Interviewer: The target is cytochrome c from Pseudomonadota, with this sequence: MRLKTHFCTTALIALSASLLACQEPAEPEAPVPGRWYTATQASSGEGLFQAHCASCHGDRAQGLAEDWRKTDADGNYPPPPLNGSAHAWHHPMAVLQRTIVNGGAPVSGVMPGFGETLSEAEVRAVIAYFQSLWADETYARWQEINAR

The starting antibody Fv is: VH: DVQLQESGPSLVKPSQTLSLTCSVTGDSLRNMAISWIRKFPGNRLEYMGYVAAGNYTYYNPSLKSRISITRDTSKNQYYLDLNSVTTEDTATYYCANGPLYYWGQGTLVTVSA VL: DIVLTQSPATLSVTPGNSVSLSCRASQSIGDYLHWYQQKSHESPRLLIKYASTLESGIPSRFRGRGRGTRFRLSINSVETEDFGMYFCQQSKLQPFTFGGGTKLEIK

Modelled complex:
């Protein structure tokens, strides 16, 4: 049985209980079954992804190049899919976070870093969004990698 | 509540550079990616390109030698420069967010001697 | 580039009747097809994402369907505010491309 109460406000009255109803703090949202993230994290991550990531990766993280494995005319790889069909699931959470924060420059990639634009919580929300697009099998493989 | 507003001159002479500004306001995140699109007389729409964080850009190959899309993060403004314009560049120019969900009002630019 | 071909170019309709607009892609684009409305002196307004997902705030009389190369936008019981231009747009590959548009006008 879920109980919601509010913090009490007891000021003014000596004897009227009905005016002093307490309000309970909101309960933390449970994670999506089998996932680390909540539905709210994935939803807020979708908005952040659309603002910062979708122009390069597609708004469902599908990639926007015909073949992401081939370099462009400037010798750079295009932004890959993040929807589980490419290499993102090979990397543990810490690597996914560092890649977003620092960008591709540490490994000679062209992706910008977002450490000055996105908070740590927002980076996690973005990861939640694109992981929400992963099939359960792909997520489970990632989960094993992440646990190491 | 993101709002986009294009501004710039409405008349540009051939061979000059067309320069437009997109101002972004509202409860937006800084450094959002912005796309530019134009609509020609006769209702043909053309995707021009985008700029994203770190000044990463994509340009439609049809425009690559003439287009530059830049930004000023301190002003939350984005800029389109199109060089060496001809009368064929007469169009209404729009800015929009990366996936094109929200569009600015548009600004008509006429290229004429 | 992926070419999108819209038909008909113009569609005349009496308010209250239903219409259907067509968009055909030069190659398969899955469901990466979006529909926009543009009324006179306004910017494009997103109606439908991913072939069939109605955008928030868009009336339920609008319906999209299709996958691959053939897509349709239906408007049940057209209202006077529905007249204007309709464009399809693909987001499968850059550069994004648009159809040539269908003008919906009063009969």
């Amino acid at each position: 049985m879920r109980l919601k109460t509010h913090f009490c406000t007891t000021a003014l009255i000596a004897l009227s209980a009905s005016l002093l109803a307490c309000q309970e703090p909101a309960e933390p949202e449970a994670p999506v079954p089998g996932r680390w993230y909540t539905a709210t994290q994935a939803s807020s991550g979708e908005g952040l992804f659309q603002a910062h990531c979708a122009s390069c990766h597609g708004d469902r993280a599908q990639g926007l190049a015909e073949d992401w494995r081939k370099t462009d005319a400037d010798g750079n790889y295009p932004p890959p899919p993040l929807n589980g069909s490419a290499h993102a699931w090979h990397h543990p959470m810490a690597v996914l976070q560092r890649t977003i924060v620092n960008g591709g420059a540490p490994v000679s990639g062209v992706m910008p870093g977002f450490g000055e634009t996105l908070s740590e919580a927002e980076v996690r929300a973005v990861i939640a969004y694109f992981q929400s697009l992963w099939a359960d099998e792909t997520y489970a493989r990632w989960q094993e990698i992440n646990a190491r | 509540d993101v709002q986009l507003q294009e501004s710039g001159p409405s008349l540009v002479k051939p061979s000059q550079t067309l320069s437009l500004t997109c101002s972004v306001t509202g409860d937006s995140l800084r450094n959002m990616a912005i796309s530019w699109i134009r609509k020609f007389p006769g209702n043909r729409l053309e995707y021009m390109g985008y700029v994203a964080a770190g000044n990463y850009t994509y340009y439609n190959p049809s425009l690559k030698s003439r287009i530059s899309i830049t930004r000023d993060t301190s002003k939350n403004q984005y800029y389109l420069d199109l060089n060496s314009v001809t009368t064929e560049d007469t169009a209404t120019y729009y800015c929009a967010n990366g996936p094109l969900y929200y569009w600015g009002q548009g600004t008509l630019v006429t290229v004429s001697a | 580039d992926i070419v999108l071909t819209q038909s008909p170019a113009t569609l005349s309709v009496t308010p209250g009747n239903s219409v259907s607009l067509s968009c055909r892609a030069s190659q398969s684009i899955g469901d990466y097809l979006h529909w926009y409305q543009q009324k006179s002196h306004e910017s494009p307004r997103l109606l439908i994402k991913y072939a069939s997902t109605l955008e928030s705030g868009i009336p339920s009389r609008f319906r999209g369907r299709g996958r691959g190369t053939r897509f349709r936008l239906s408007i049940n019981s057209v209202e006077t505010e529905d007249f204007g231009m309709y464009f399809c747009q693909q987001s499968k590959l850059q550069p994004f491309t648009f159809g040539g548009g269908t003008k919906l006008e009063i009969k």

Designer: The structures and binding outcomes here are all predictions, with no measurements behind them.

Interviewer: Numbering each chain sequentially, with H: for heavy, L: for light and no prefix for the target, what does H:G98N in CDR-H3 do?

Designer: Predicted binding is much weaker, so the starting sequence remains the working design. Glycine only grazes S55, whereas asparagine presses against it. Meanwhile H:A33 loses its backbone hydrogen bond with A51, H:A53 leaves P112, and H:P99 leaves A54. My inference is that there is little room beside this target helix, so the added side chain displaces its neighbours.

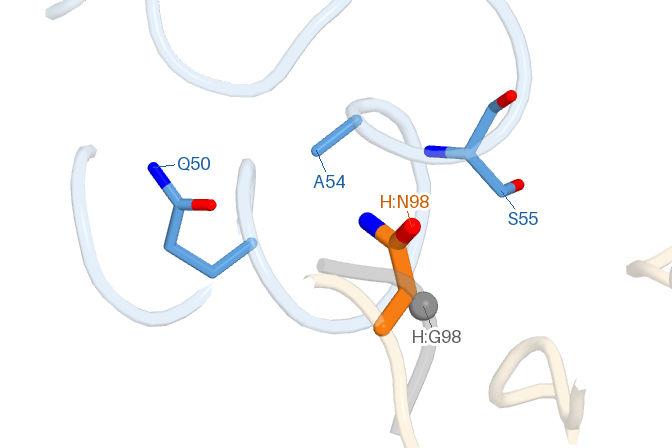
H:G98N is shown near Q50, A54 and S55, with the old side chain in gray, the new one in orange and target residues in blue. In every panel, a dashed line is a polar contact in that particular model; the description keeps to bonds found in a majority of the models.

Interviewer: What about H:M32L in CDR-H1 together with L:S91R in CDR-L3?

Designer: Predicted binding is about the same, and neither substitution is kept. The serine has only marginal contact with Q62 and L64, while the arginine forms a salt bridge with D59, and H:Y56 gains contact with P79. However, leucine gives up most of methionine's contact with A51, the H:A33 backbone bond goes, and H:P99 comes away from A54 and D59. The gains and losses may cancel, though I can't separate the effects of the substitutions.

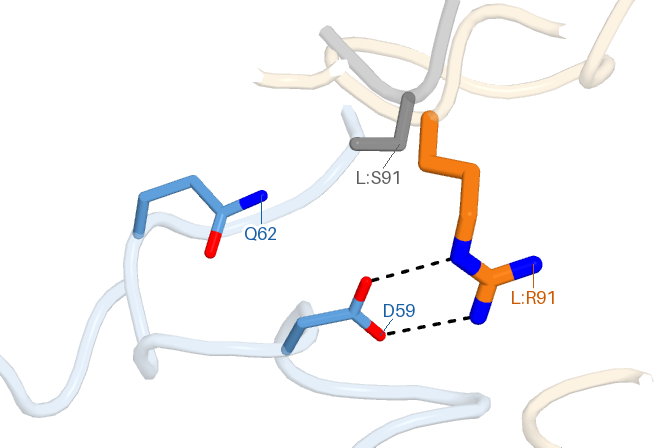
L:S91R is shown with target residues D59 and Q62.

Interviewer: How does H:P99L in CDR-H3 fare?

Designer: The predicted effect is negative, so proline stays. Leucine keeps proline's contacts with A54 and D59 and also reaches Q50, but H:Y101 loses its own contact with Q50. The larger side chain may simply displace its neighbour, while the loop gives up proline's rigidity.

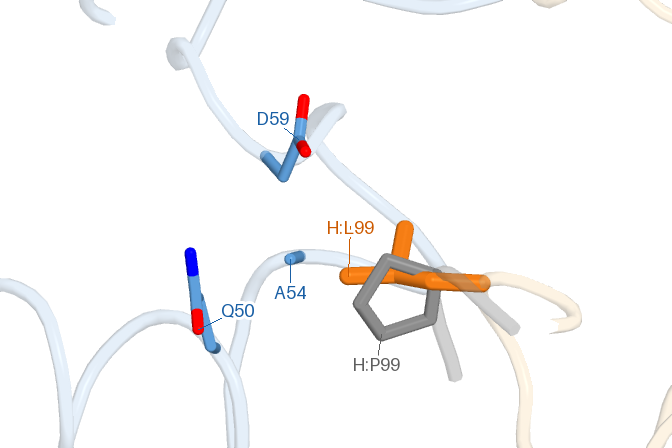
H:P99L is shown with target residues Q50, A54 and D59.

Interviewer: And the variant combining H:Y50L in CDR-H2 with H:G98S?

Designer: It is expected to be a much weaker binder and is set aside. In the working design, H:Y50 lies against S55 and C56 and hydrogen-bonds to the S55 backbone, with H:G98 close by. The variant can't be placed reliably on the target, so there are no new contacts to interpret. Both substitutions alter residues facing S55, and either or both could be responsible.

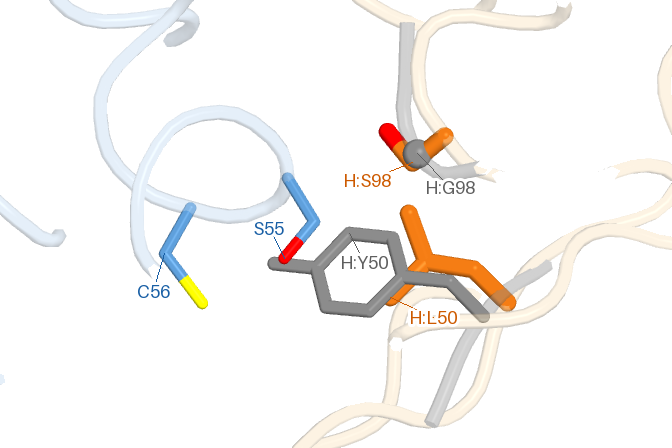
H:Y50L and H:G98S are shown with target residues S55 and C56.

Interviewer: What happens with H:N31G in CDR-H1 plus L:L93Q in CDR-L3?

Designer: Predicted binding is stronger, and both enter the working design. The contacts don't explain why. Asparagine makes a backbone hydrogen bond to H52 and both touches and hydrogen-bonds to T117, whereas glycine merely brushes H52. On the light chain, leucine rests against E66, while glutamine only skims L64 and E66. Glycine might let its loop settle more comfortably, and a polar glutamine might suit the acidic E66, but neither can be credited alone.

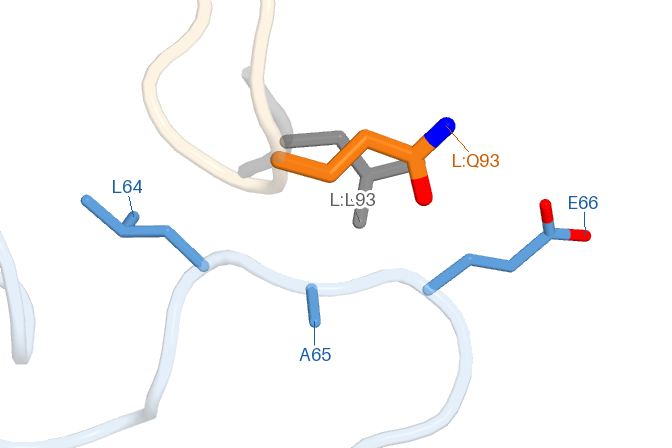
L:L93Q is shown with target residues L64, A65 and E66.

Interviewer: Next to that glycine, what does H:M32P do?

Designer: The predicted effect is positive, and the proline is carried forward. Like methionine, it sits against A51. The gains appear earlier in the loop, where H:L29 makes a backbone hydrogen bond to H52 and H:R30 forms a salt bridge with E122. Proline restricts the backbone, so it plausibly holds CDR-H1 in a shape that presents those neighbours to the target.

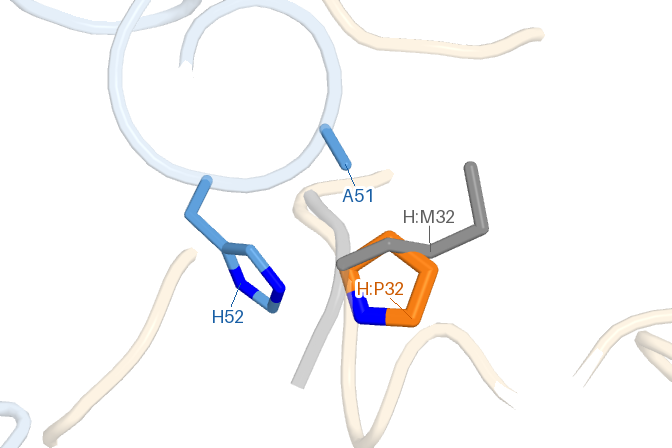
H:M32P is shown with target residues A51 and H52.

Interviewer: And H:P32F at the same position?

Designer: Predicted binding becomes much weaker, so the working design keeps proline. Phenylalanine still meets A51, but H:L29 loses both its contact with A51 and its backbone bond to H52. This suggests that the shape of the loop matters more here than extra hydrophobic surface.

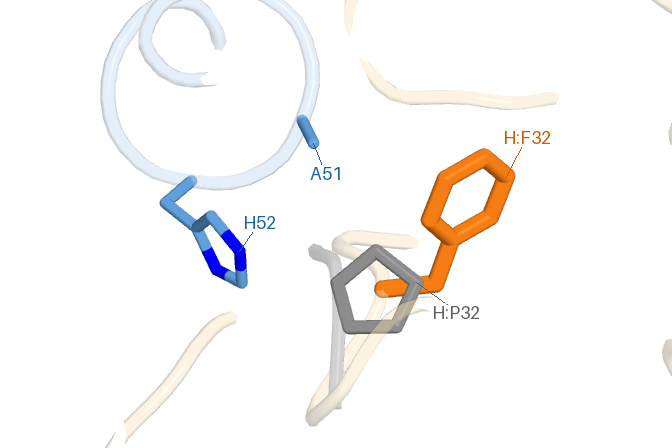
H:P32F is shown with target residues A51 and H52.

Interviewer: Over in CDR-L2, what comes of L:Y50W?

Designer: This variant is expected to be a stronger binder and becomes the working design. Tyrosine hydrogen-bonds to D59 and lies against R60. Tryptophan preserves both interactions and also fits closely against D59. Its indole offers a hydrogen-bond donor on a broader ring, which probably covers this charged target loop more fully.

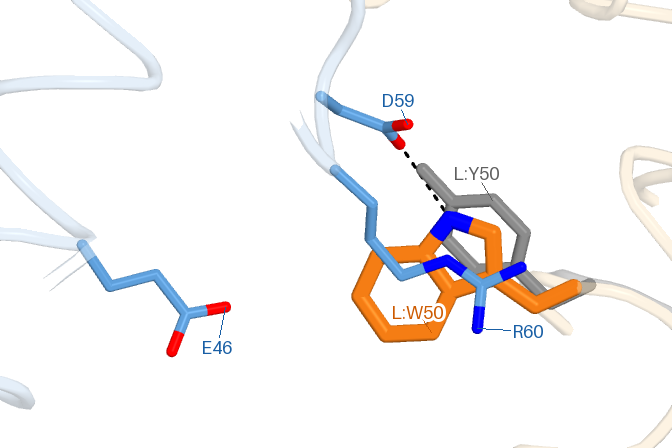
L:Y50W is shown with target residues E46, D59 and R60.

Interviewer: Back in CDR-H1, how does H:P32Y compare with the working design?

Designer: Predicted binding is weaker, and proline again stays. Both residues contact A51, so the contacts don't account for the difference. Losing proline's backbone constraint is a reasonable guess, since methionine, phenylalanine and tyrosine all reach A51 and all fare worse than proline.

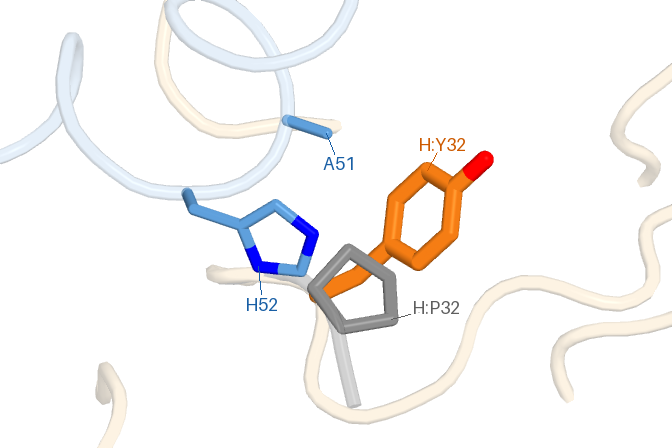
H:P32Y is shown with target residues A51 and H52.

Interviewer: What about pairing H:R30L with L:Q93N?

Designer: The predicted effect is strongly negative, and neither is adopted. Arginine makes the salt bridge with E122 and a hydrogen bond to the T117 backbone. A leucine side chain can do neither, and it only grazes A51. The shorter asparagine trades the contact that glutamine now makes with E66 for faint touches along L64, A65 and E66, and H:P99 loses A54. I suspect the lost arginine interactions matter, but this variant doesn't isolate them.

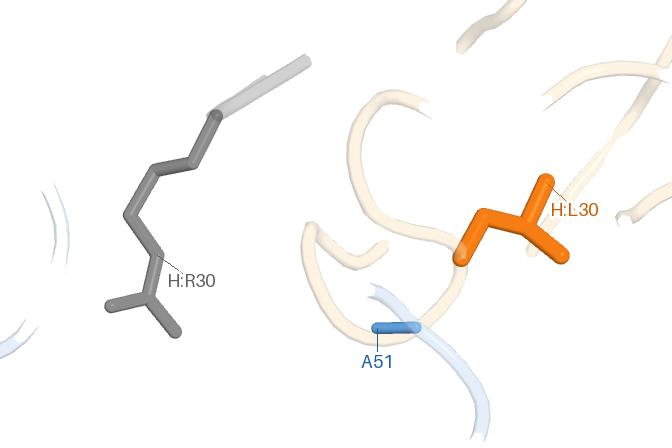
H:R30L is shown near target residue A51, with the old binder laid onto the new pose.

Interviewer: What does L:F96Y in CDR-L3 give?

Designer: The predicted effect is neutral, so phenylalanine remains. Either ring rests against the hydrophobic L64, and the added hydroxyl finds no evident partner. The ring they share seems to be what this spot uses.

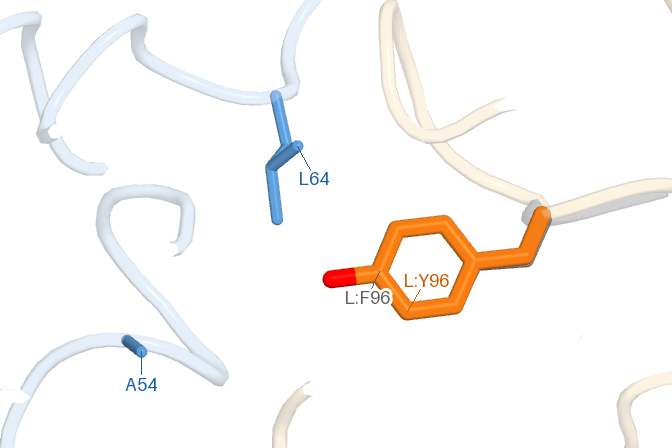
L:F96Y is shown with target residues A54 and L64.

Interviewer: Returning to CDR-H2, how does H:Y50K do?

Designer: It is expected to be a far weaker binder and isn't kept. Lysine retains the contact with S55 and the hydrogen bond to its backbone, but loses tyrosine's contact with C56. Elsewhere, H:A53 parts from P112, H:P99 from A54, and L:Q93 from E66. The hydrogen bond alone appears insufficient, perhaps because a flexible, charged chain can't support the surrounding interface as a flat ring does.

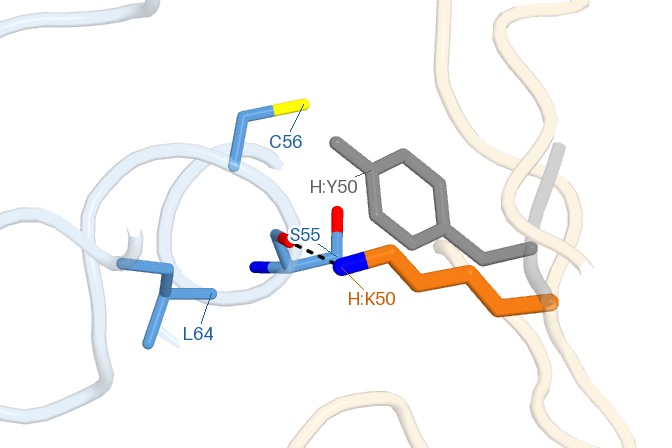
H:Y50K is shown with target residues S55, C56 and L64.

Interviewer: And L:D31Y in CDR-L1?

Designer: Predicted binding is essentially unchanged, and aspartate stays. Its salt bridge with R60 gives way to a glancing contact from tyrosine. That bridge may contribute little overall, as often happens when water competes for the charged groups.

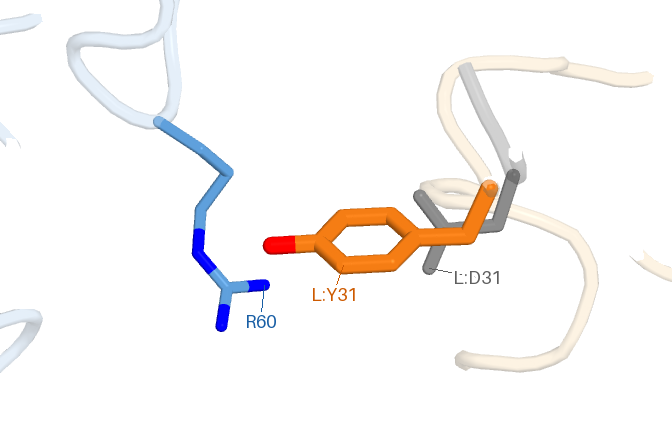
L:D31Y is shown with target residue R60.

Interviewer: What is the result of H:Y50E?

Designer: Predicted binding is far weaker, so tyrosine is retained. Glutamate hydrogen-bonds to S55, but the ring's bond to the backbone and its close fit against S55 and C56 are gone. H:A53 also loses P112, H:P99 loses A54, and L:Y32 loses R60. Since either charge does poorly here, as does the variant containing leucine, the missing aromatic ring is a plausible common cause.

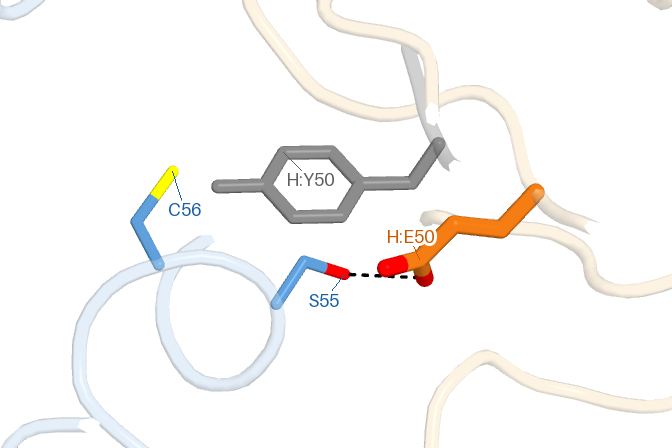
H:Y50E is shown with target residues S55 and C56.

Interviewer: Which design comes out best overall?

Designer: The one carrying H:N31G, H:M32P, L:Y50W and L:L93Q. It is expected to be a much stronger binder than the start, and its interface is modelled with confidence. Its sequence is: VH: DVQLQESGPSLVKPSQTLSLTCSVTGDSLRGPAISWIRKFPGNRLEYMGYVAAGNYTYYNPSLKSRISITRDTSKNQYYLDLNSVTTEDTATYYCANGPLYYWGQGTLVTVSA VL: DIVLTQSPATLSVTPGNSVSLSCRASQSIGDYLHWYQQKSHESPRLLIKWASTLESGIPSRFRGRGRGTRFRLSINSVETEDFGMYFCQQSKQQPFTFGGGTKLEIK

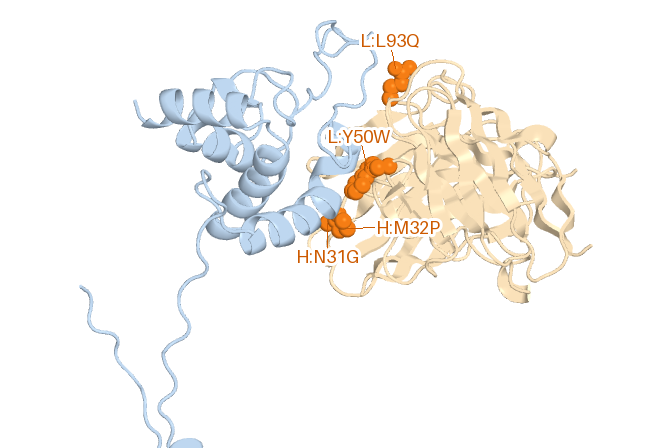
The whole final complex is shown with the target in pale blue, the binder in pale orange and the side chains that differ from the start as orange spheres.

Interviewer: So what does this target want from a binder?

Designer: The predictions favor a close fit along the helical stretch from Q50 to C56. That means tyrosine at H:50 against S55 and C56, glycine at H:98, and proline at H:32 and H:99, with the H:A33 backbone bonded to A51. Alongside, H:R30 supplies a positive charge for E122, H:A53 meets P112 and F114, and H:Y56 covers C56 and V110. Glycine at H:31 and glutamine at L:93 are favored as a pair.

On the target loop from D59 to E66, they favor aromatic side chains. L:W50 and H:Y101 cover D59 and hydrogen-bond to it, L:Y32 lies against R60 and Q62, and phenylalanine or tyrosine at L:96 meets L64, whose backbone pairs with L:Q94.

They argue against a charge at H:50, aromatic rings at H:32, added bulk at H:98 or H:99, and H:R30L combined with L:Q93N. Variants that gain a salt bridge to D59 or lose one to R60 show little change in predicted binding, so judge a new contact together with what happens to the contacts around it.